# Side-chain changes in a minibinder against a Nocardia DUF6301 protein

The starting design was an 86-residue helical minibinder modelled against a DUF6301 family protein from Nocardia.

Target sequence, possibly a single domain: MRIEIDKVADKVGVAARFDWTWTDADLEPFCAAAGWQIAEHHALGTRPTTDLKLARPEAHWLGKGGLGKHIVVFLIDRPLAIDGETVRDLHDRFADTSAAIEAMLGRPTHRKAGSDGEVRWDLPKFVIRLRLRKDSIGLELVNPAHQAWLDAPDEEDL

Starting binder sequence: SREEEIAEAGKLLKKLSEPNVEILQEIVEIMKKYPLSSLEIEAYFYALLEDRGVPKNYNLKKFFSFILAYSFSPEEIKEALEERVS

Here is the predicted structure of the unmutated complex.
């Protein structure tokens, strides 16, 4: 599998220069700056079409009530099968992408190794997360307030 | 067997609060129309959880890890929700 690292780096740059307010007003200007088309609205958010050469070139703006929480950008199509070669390839592409972002932003704020790996940069107006899952690699642009809520300890379950 | 996996998912769901279950039911309806990746399911769930003021808990993490590891369909998640109340 292949990631278009030059396009990922471009989107990181667009995000770093964007004047985030994390309101619904951000969606159209950010998509315009990123070269994305707003294609679909649904009950849980908005699904722009990205400029990546994928079968499903999708991103998701997640937010409700006028407050944006994060944007998820898919960097690969879902693999047809999850075998050892696919898992290794996902890890290699994750590492390549992480290195390219680190070259732009410097040392990450946080790293998590493993099958659900993450590399994260905390910037003043937004958080960038590169996330590895069994069937995907995603770039996430996160509202710092939402990230702070995510970082808070879980409540004890009864 | 798949029946045993669905029953185990139901046990995990039994530990979730009713607002957690309601959010999951909404996402299951979206999954029927729009196939979602594991990243999307997780992201939508936590966004809704925060938006509605519903507390996080560690059983959510266990449940999501389980259904994604076993590639549950929306229909199987719905079946596990029914097992929760059996």
């Amino acid at each position: 599998m292949r990631i278009e690292i030059d396009k990922v780096a471009d989107k990181v740059g667009v995000a770093a220069r964007f004047d985030w307010t994390w309101t619904d007003a951000d969606l159209e200007p950010f998509c315009a700056a990123a070269g994305w088309q707003i294609a679909e609205h649904h009950a849980l958010g908005t699904r722009p079409t990205t400029d990546l050469k994928l079968a499903r070139p999708e991103a998701h703006w997640l937010g409700k009530g006028g407050l944006g929480k994060h944007i998820v950008v898919f960097l690969i199509d879902r693999p047809l099968a999850i075998d050892g070669e696919t898992v290794r390839d996902l890890h290699d592409r994750f590492a390549d992408t992480s290195a390219a972002i680190e070259a732009m932003l410097g040392r990450p704020t946080h790293r998590k190794a493993g099958s659900d790996g993450e590399v994260r940069w905390d910037l003043p107006k937004f958080v960038i997360r590169l996330r590895l899952r069994k069937d995907s690699i995603g770039l996430e642009l996160v509202n710092p307030a939402h990230q702070a809520w995510l970082d808070a300890p879980d409540e004890e379950d009864l | 067997s798949r029946e045993e996996e669905i029953a185990e998912a139901g046990k995990l769901l039994k530990k979730l609060s009713e607002p957690n279950v309601e959010i999951l039911q909404e996402i299951v309806e979206i999954m029927k129309k729009y196939p979602l990746s594991s990243l999307e399911i997780e992201a939508y769930f936590y966004a809704l959880l925060e938006d509605r003021g519903v507390p996080k808990n560690y059983n959510l993490k266990k449940f999501f890890s389980f259904i994604l590891a076993y590639s549950f369909s929306p229909e199987e998640i719905k079946e596990a929700l029914e097992e929760r109340v059996s």

All structures and effects on binding described here were computed, and none was measured.

The binder's third helix lay across the target's strands. Binder Glu40 and Tyr44 hydrogen-bonded to target His60, while binder Glu42 formed salt bridges with target Arg131 and Arg133. Farther along, binder Tyr46, Leu49 and Glu50 rested against target Trp149, and the following binder loop ran beside the target's acidic tail. Each trial was compared with the working design, the best found up to that point.

## Trial 1: S37N

Predicted binding was essentially unchanged by S37N. Binder Ser37, in the loop before the third helix, had only grazed target Phe74. The larger asparagine packed against Phe74 and target Ser136, but binder Leu39 lost touch with Phe74, so the gain may have been offset. The change was not kept.

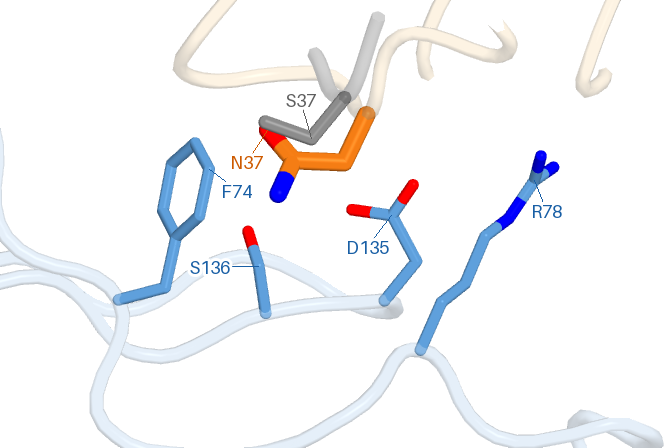
S37N near target Phe74, Arg78, Asp135 and Ser136, with the old side chain gray, the new one orange and the target's residues blue. The close-ups each come from a single predicted structure, whose polar contacts are dashed; the text counts only contacts that most of the models share.

## Trial 2: E40D+K56F

Together, E40D+K56F were predicted to be neutral. The shorter Asp40 kept the hydrogen bond to target His60 and paired with target Arg47. In the binder loop, Phe56 retained packing on target Trp149 and a backbone bond to Glu155, but gave up lysine's salt bridge to target Asp154 and its bonds to nearby backbone. A gain at one site could have masked a loss at the other. Neither change was adopted.

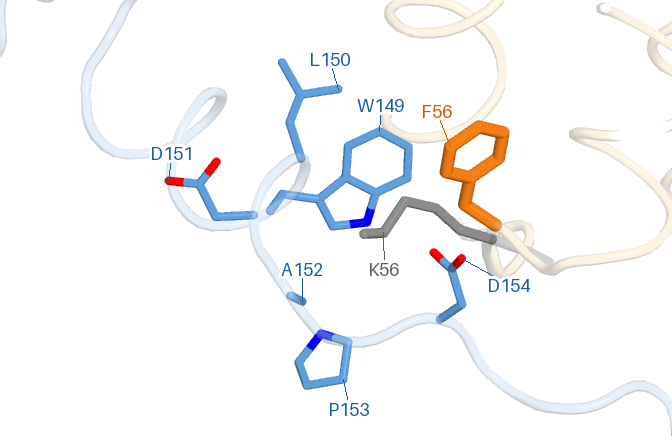
K56F beside the target segment from Trp149 to Asp154.

## Trial 3: E40K

With E40K, the design was predicted to bind about as well as before. Binder Glu40 had sat close to the like charge of target Glu58. Lysine formed a salt bridge there but lost the hydrogen bond to target His60, possibly an even exchange. The working design kept glutamate.

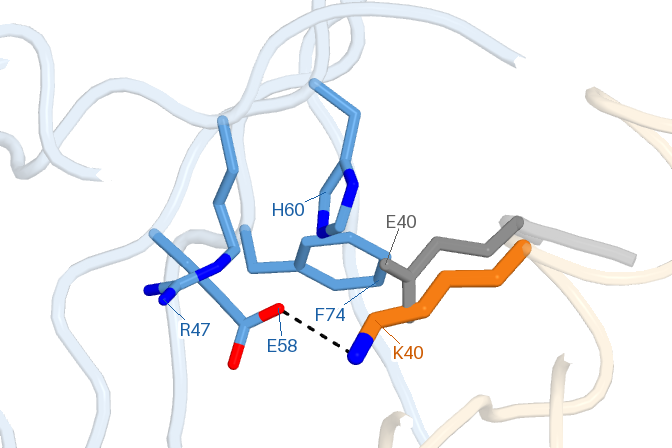
E40K among target Arg47, Glu58, His60 and Phe74.

## Trial 4: A43W+L48I

The A43W+L48I variant outperformed the starting design in silico. Both positions lay on the third helix. Ala43 had touched only target His70, whereas tryptophan spread across target His42, Leu44, Gly45, His60, Leu62, His70 and Val72. Ile48 packed on target Leu44, as leucine had. Covering this partly hydrophobic surface with a large ring was a plausible source of the gain, although neither change was tested alone. Both entered the working design.

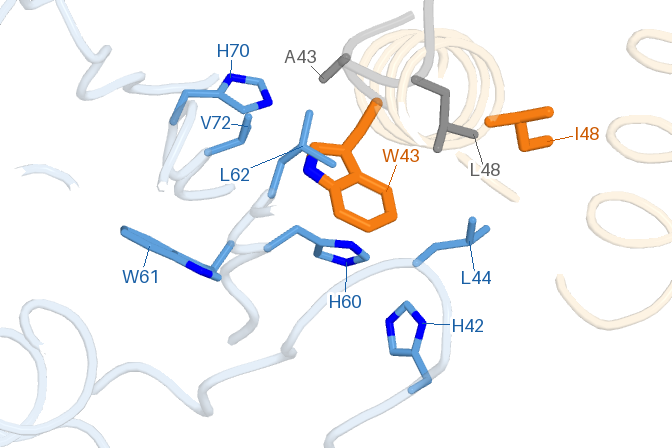
A43W+L48I with target His42, Leu44, His60, Trp61, Leu62, His70 and Val72.

## Trial 5: N59D

N59D was predicted to be deleterious. In the working design, Asn59 of the binder's fourth helix made only light contact with target Asp157. Aspartate placed a negative charge near target Glu156, and repulsion from the acidic tail may have contributed to the loss. Asparagine stayed.

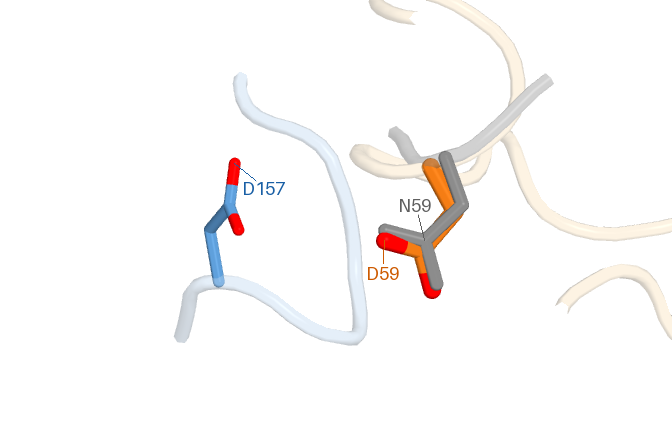
N59D next to target Asp157.

## Trial 6: E42A

Predicted binding was greatly reduced by E42A. Binder Glu42 had formed salt bridges with target Arg131 and Arg133, whereas alanine made no stable contact. The binder shifted, and its Ser37 and Ser38 lost contacts as well. The carboxylate appeared to anchor this end of the helix to the target's basic patch, and the working design retained it.

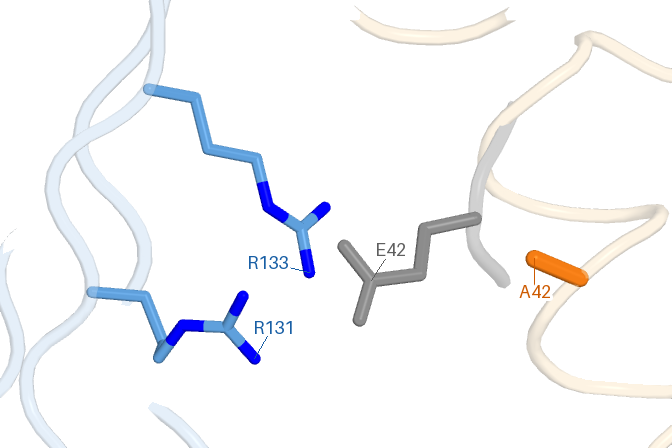
E42A opposite target Arg131 and Arg133.

## Trial 7: L36G

The model rated L36G less likely to bind. Leu36, in the binder loop, had only brushed target Arg78 and Asp135, and glycine gained a backbone hydrogen bond to Arg78. Binder Trp43 did lose contact with target Leu44, but the contacts offered no clear explanation. Glycine may have made the loop too flexible. The change was discarded.

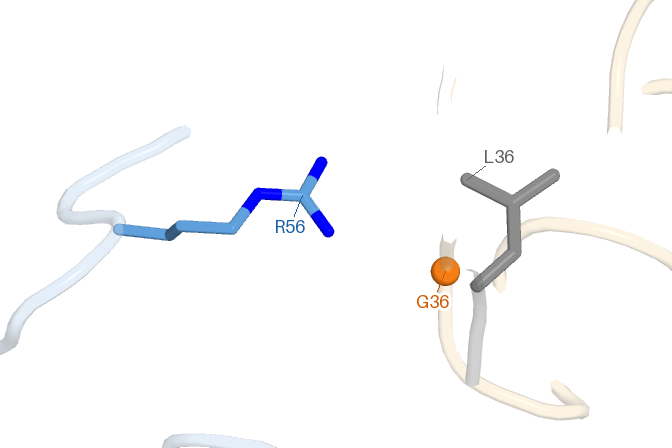
L36G with target Arg56.

## Trial 8: S37A+Y58L

S37A+Y58L was predicted to bind far worse. Binder Ser37 had packed on target Arg78, and the backbone of binder Tyr58 had hydrogen-bonded to that of target Glu155. The variant could not be placed on the target with confidence, so its contacts were unknown and the loss could not be assigned to either change. Both were dropped.

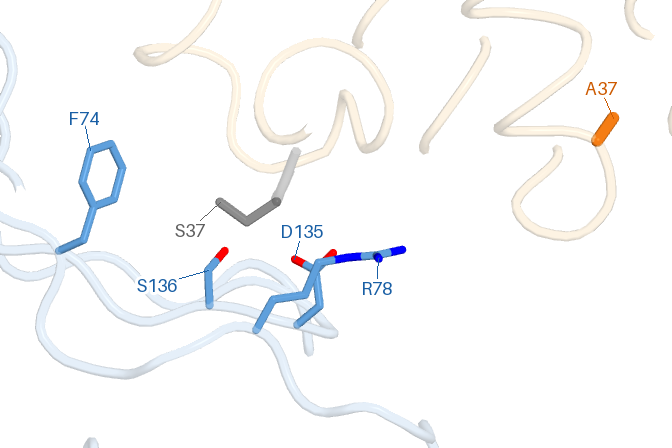
S37A, with the variant laid onto the earlier design's pose, near target Phe74, Arg78, Asp135 and Ser136.

## Trial 9: L39V

Predicted binding was improved by L39V. Near the start of the third helix, Leu39 had contacted target Phe74, Arg131, Arg133, Ser136 and Ile137. Valine kept only Phe74 and Arg133. The binder shifted, bringing its Ile30 and Met31 onto target Leu44, and Met31 onto target His42, while binder Ser38 lost its bonds to target Asp135. The smaller side chain may have let the helices settle more favorably. L39V was carried forward.

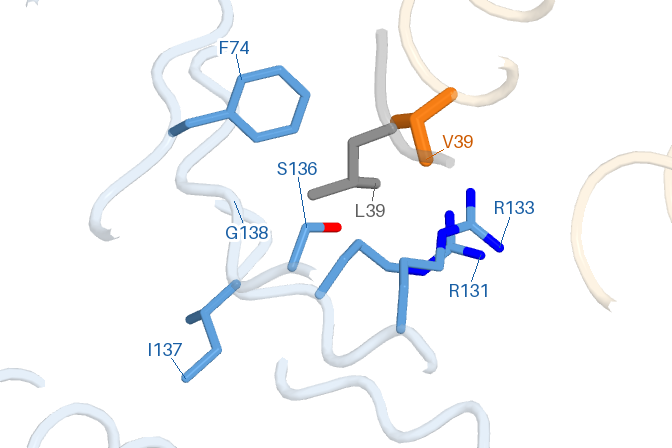
L39V with target Phe74, Arg131, Arg133, Ser136, Ile137 and Gly138.

## Trial 10: A47V

A47V was predicted to be neutral. Midway along the third helix, Ala47 had packed on target Lys69, and valine also reached target Leu62 and Gly63. Binder Met31, Val39 and Tyr44 each lost some packing, however, which may have cancelled the benefit. Alanine remained.

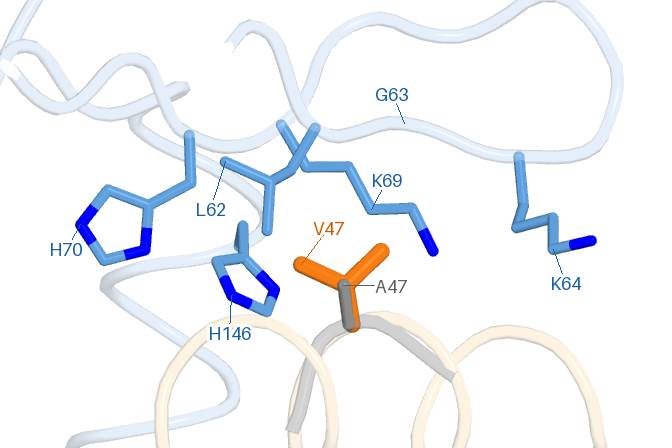
A47V with target Leu62, Gly63, Lys64, Lys69, His70 and His146.

## Trial 11: Y44Q

Y44Q underperformed the working design in silico. Binder Tyr44 had hydrogen-bonded to target His42 and His60 while packing against them and against target Leu44 and Leu62. Glutamine held only Leu44, through packing and a bond to its backbone. It probably lacked the reach and flat surface needed to span the site, and it was not adopted.

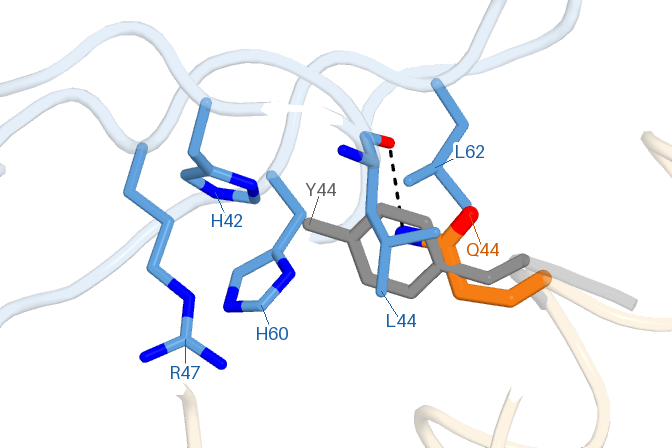
Y44Q with target His42, Leu44, Arg47, His60 and Leu62.

## Trial 12: N57T

The N57T variant was predicted to bind better. Binder Asn57 had sat loosely beside target Asp154, Glu155 and Asp157. Threonine packed against Asp157 and hydrogen-bonded to it, and binder Asn59 gained a backbone bond to the same residue. A compact, branched side chain bearing a hydroxyl seemed well suited to holding the acidic tail. N57T joined the working design.

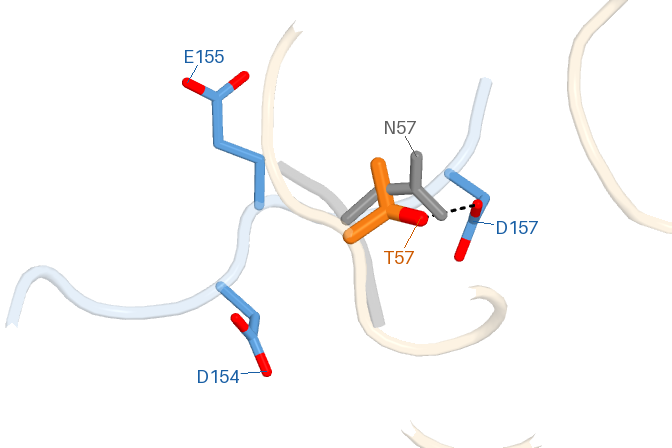
N57T beside target Asp154, Glu155 and Asp157.

## Trial 13: N59R

N59R lowered predicted binding. Binder Asn59 now packed on target Asp157 and bonded to it through both side chain and backbone. Arginine replaced the side-chain bond with a salt bridge, but binder Tyr58 lost its backbone pairing with target Glu155. Since either charge had fared worse here, a small neutral amide may have fitted the tail best. Asn59 was retained.

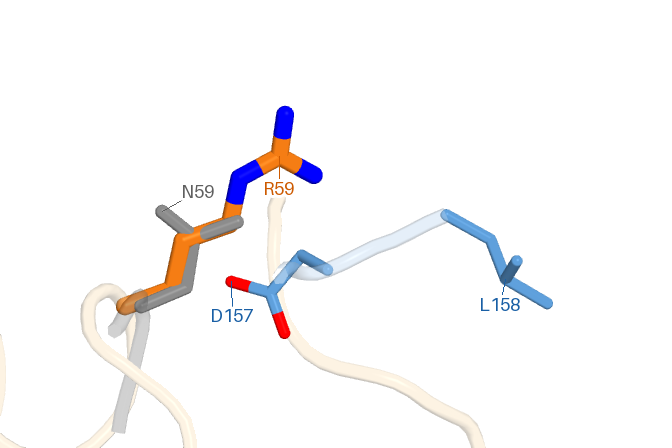
N59R near target Asp157 and Leu158.

## Trial 14: E40K

Applied to the updated working design, E40K was predicted to bind worse. Lysine again traded the hydrogen bond to target His60 for a salt bridge with target Glu58. This time, binder Met31, Ser37 and Tyr44 also lost packing on target His42, Arg78 and His60, respectively. The contrast with Trial 3 suggested that the cost depended on the surrounding interface. The change was set aside.

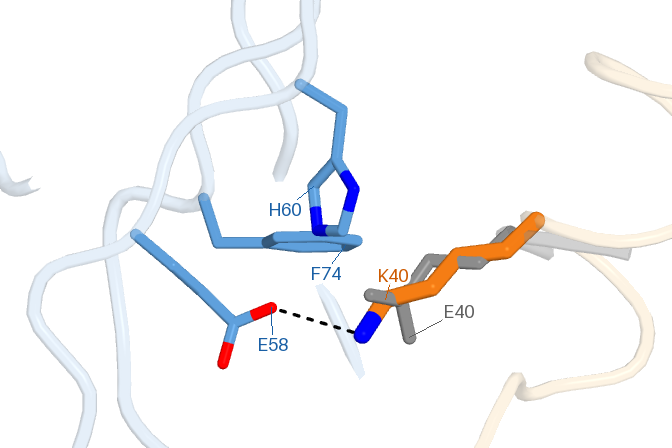
E40K with target Glu58, His60 and Phe74.

## Trial 15: Y44N

By the model, Y44N was less likely to bind. Asparagine touched only target Leu44, giving up tyrosine's contacts with target His42, His60 and Leu62. As with glutamine, binder Met31 also came away from the target. An amide again seemed a poor substitute for the phenol ring, and tyrosine stayed.

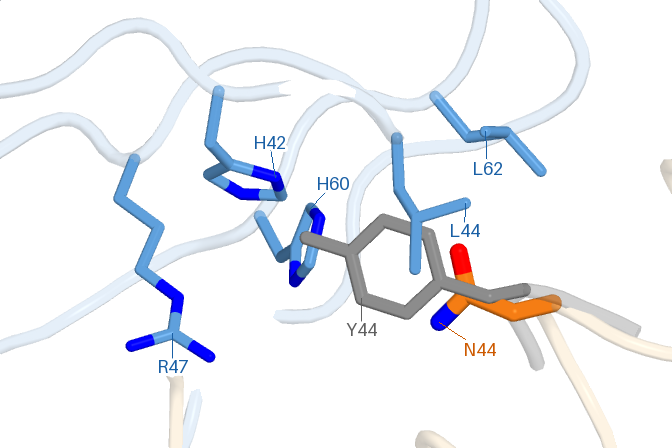
Y44N among target His42, Leu44, Arg47, His60 and Leu62.

## Trial 16: A47Y

A47Y left predicted binding about the same. Tyrosine kept alanine's packing on target Leu62 and Lys69, added Gly63 and hydrogen-bonded to the backbone of target Lys64. Meanwhile, binder Asp51 lost its salt bridge to Lys69. As with valine, extra bulk appeared to trade one contact for another, and it was not kept.

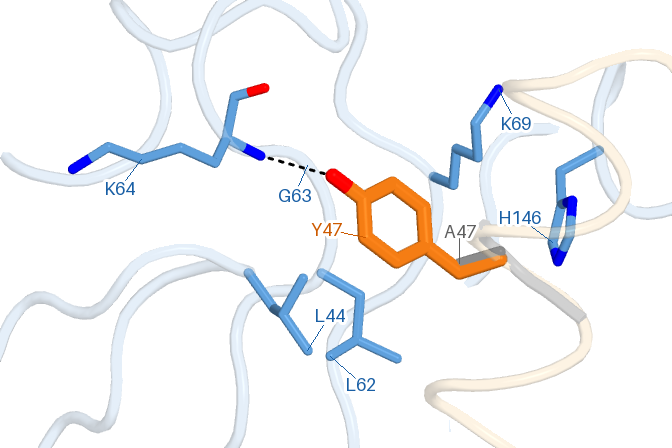
A47Y with target Leu44, Leu62, Gly63, Lys64, Lys69 and His146.

## Trial 17: I30Q

The predicted effect of I30Q was neutral. Ile30, on the binder's second helix, had packed on target Ala43 and Leu44, and glutamine kept only Leu44. This peripheral contact apparently did not require a hydrophobic side chain. The working design was left as it stood.

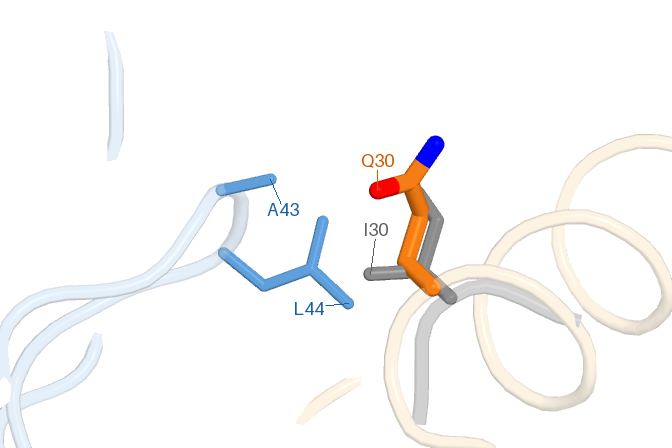
I30Q beside target Ala43 and Leu44.

## Trial 18: Y44H+D51N

The combination Y44H+D51N was predicted to be deleterious. Histidine at binder position 44 made only faint contact with target Leu44 and lost tyrosine's hydrogen bonds. Binder Asn51 gave up the salt bridge to target Lys69, instead touching target Leu44 and making a backbone bond with Lys64. The binder shifted, and its Ile30 and Met31 lost packing. The result agreed with the other replacements of Tyr44, but D51N could also have contributed. Neither was kept.

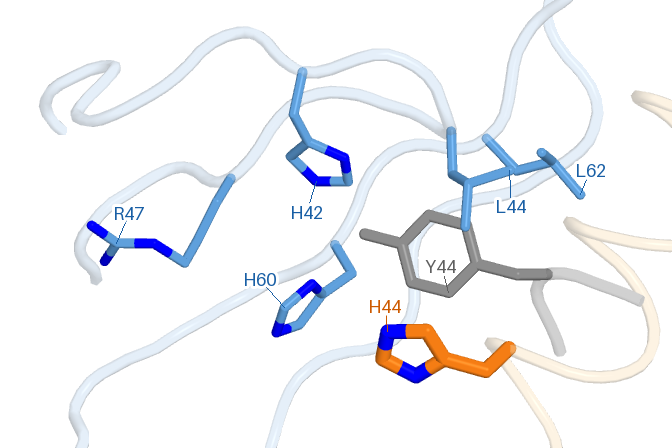
Y44H with target His42, Leu44, Arg47, His60 and Leu62.

## The final design

The best design was the one reached in Trial 12, carrying L39V+A43W+L48I+N57T. It was predicted to bind far better than the starting design, and its interface was modelled with confidence.

Final binder sequence: SREEEIAEAGKLLKKLSEPNVEILQEIVEIMKKYPLSSVEIEWYFYAILEDRGVPKTYNLKKFFSFILAYSFSPEEIKEALEERVS

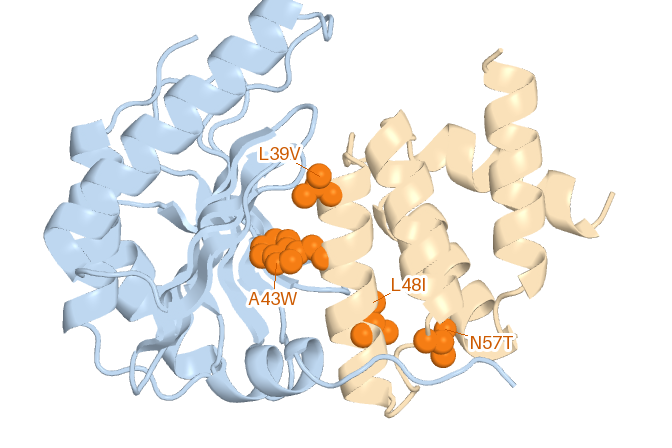
The whole final complex, with the target pale blue, the binder pale orange and the side chains that differ from the start as orange spheres.

## What this target wants from a binder

The predictions favor an interface centered on the binder's third helix. It needs an acidic side chain at position 42, facing target Arg133, and tyrosine at 44, bonding to target His42 and His60. Tryptophan at 43, covering target His60, Leu62, His70 and Val72, is favored together with isoleucine at 48. At 39, the smaller valine is preferred to leucine.

Along the target's acidic tail, the predictions favor neutral hydrogen-bonding residues, with binder Thr57 and Asn59 holding target Asp157. Binder Tyr46, Leu49 and Glu50 cover target Trp149 in the final model, although their importance was not tested.

The changes to avoid, by these predictions, are removing the charge at binder position 42, shrinking Tyr44, placing aspartate or arginine at 59, putting glycine at 36 and combining S37A+Y58L. Glutamine at 30 and extra bulk at 47 are tolerated without predicted gain. A new salt bridge is not enough by itself: neither Lys40 nor Arg59 improved predicted binding, and each came at the expense of an existing hydrogen bond.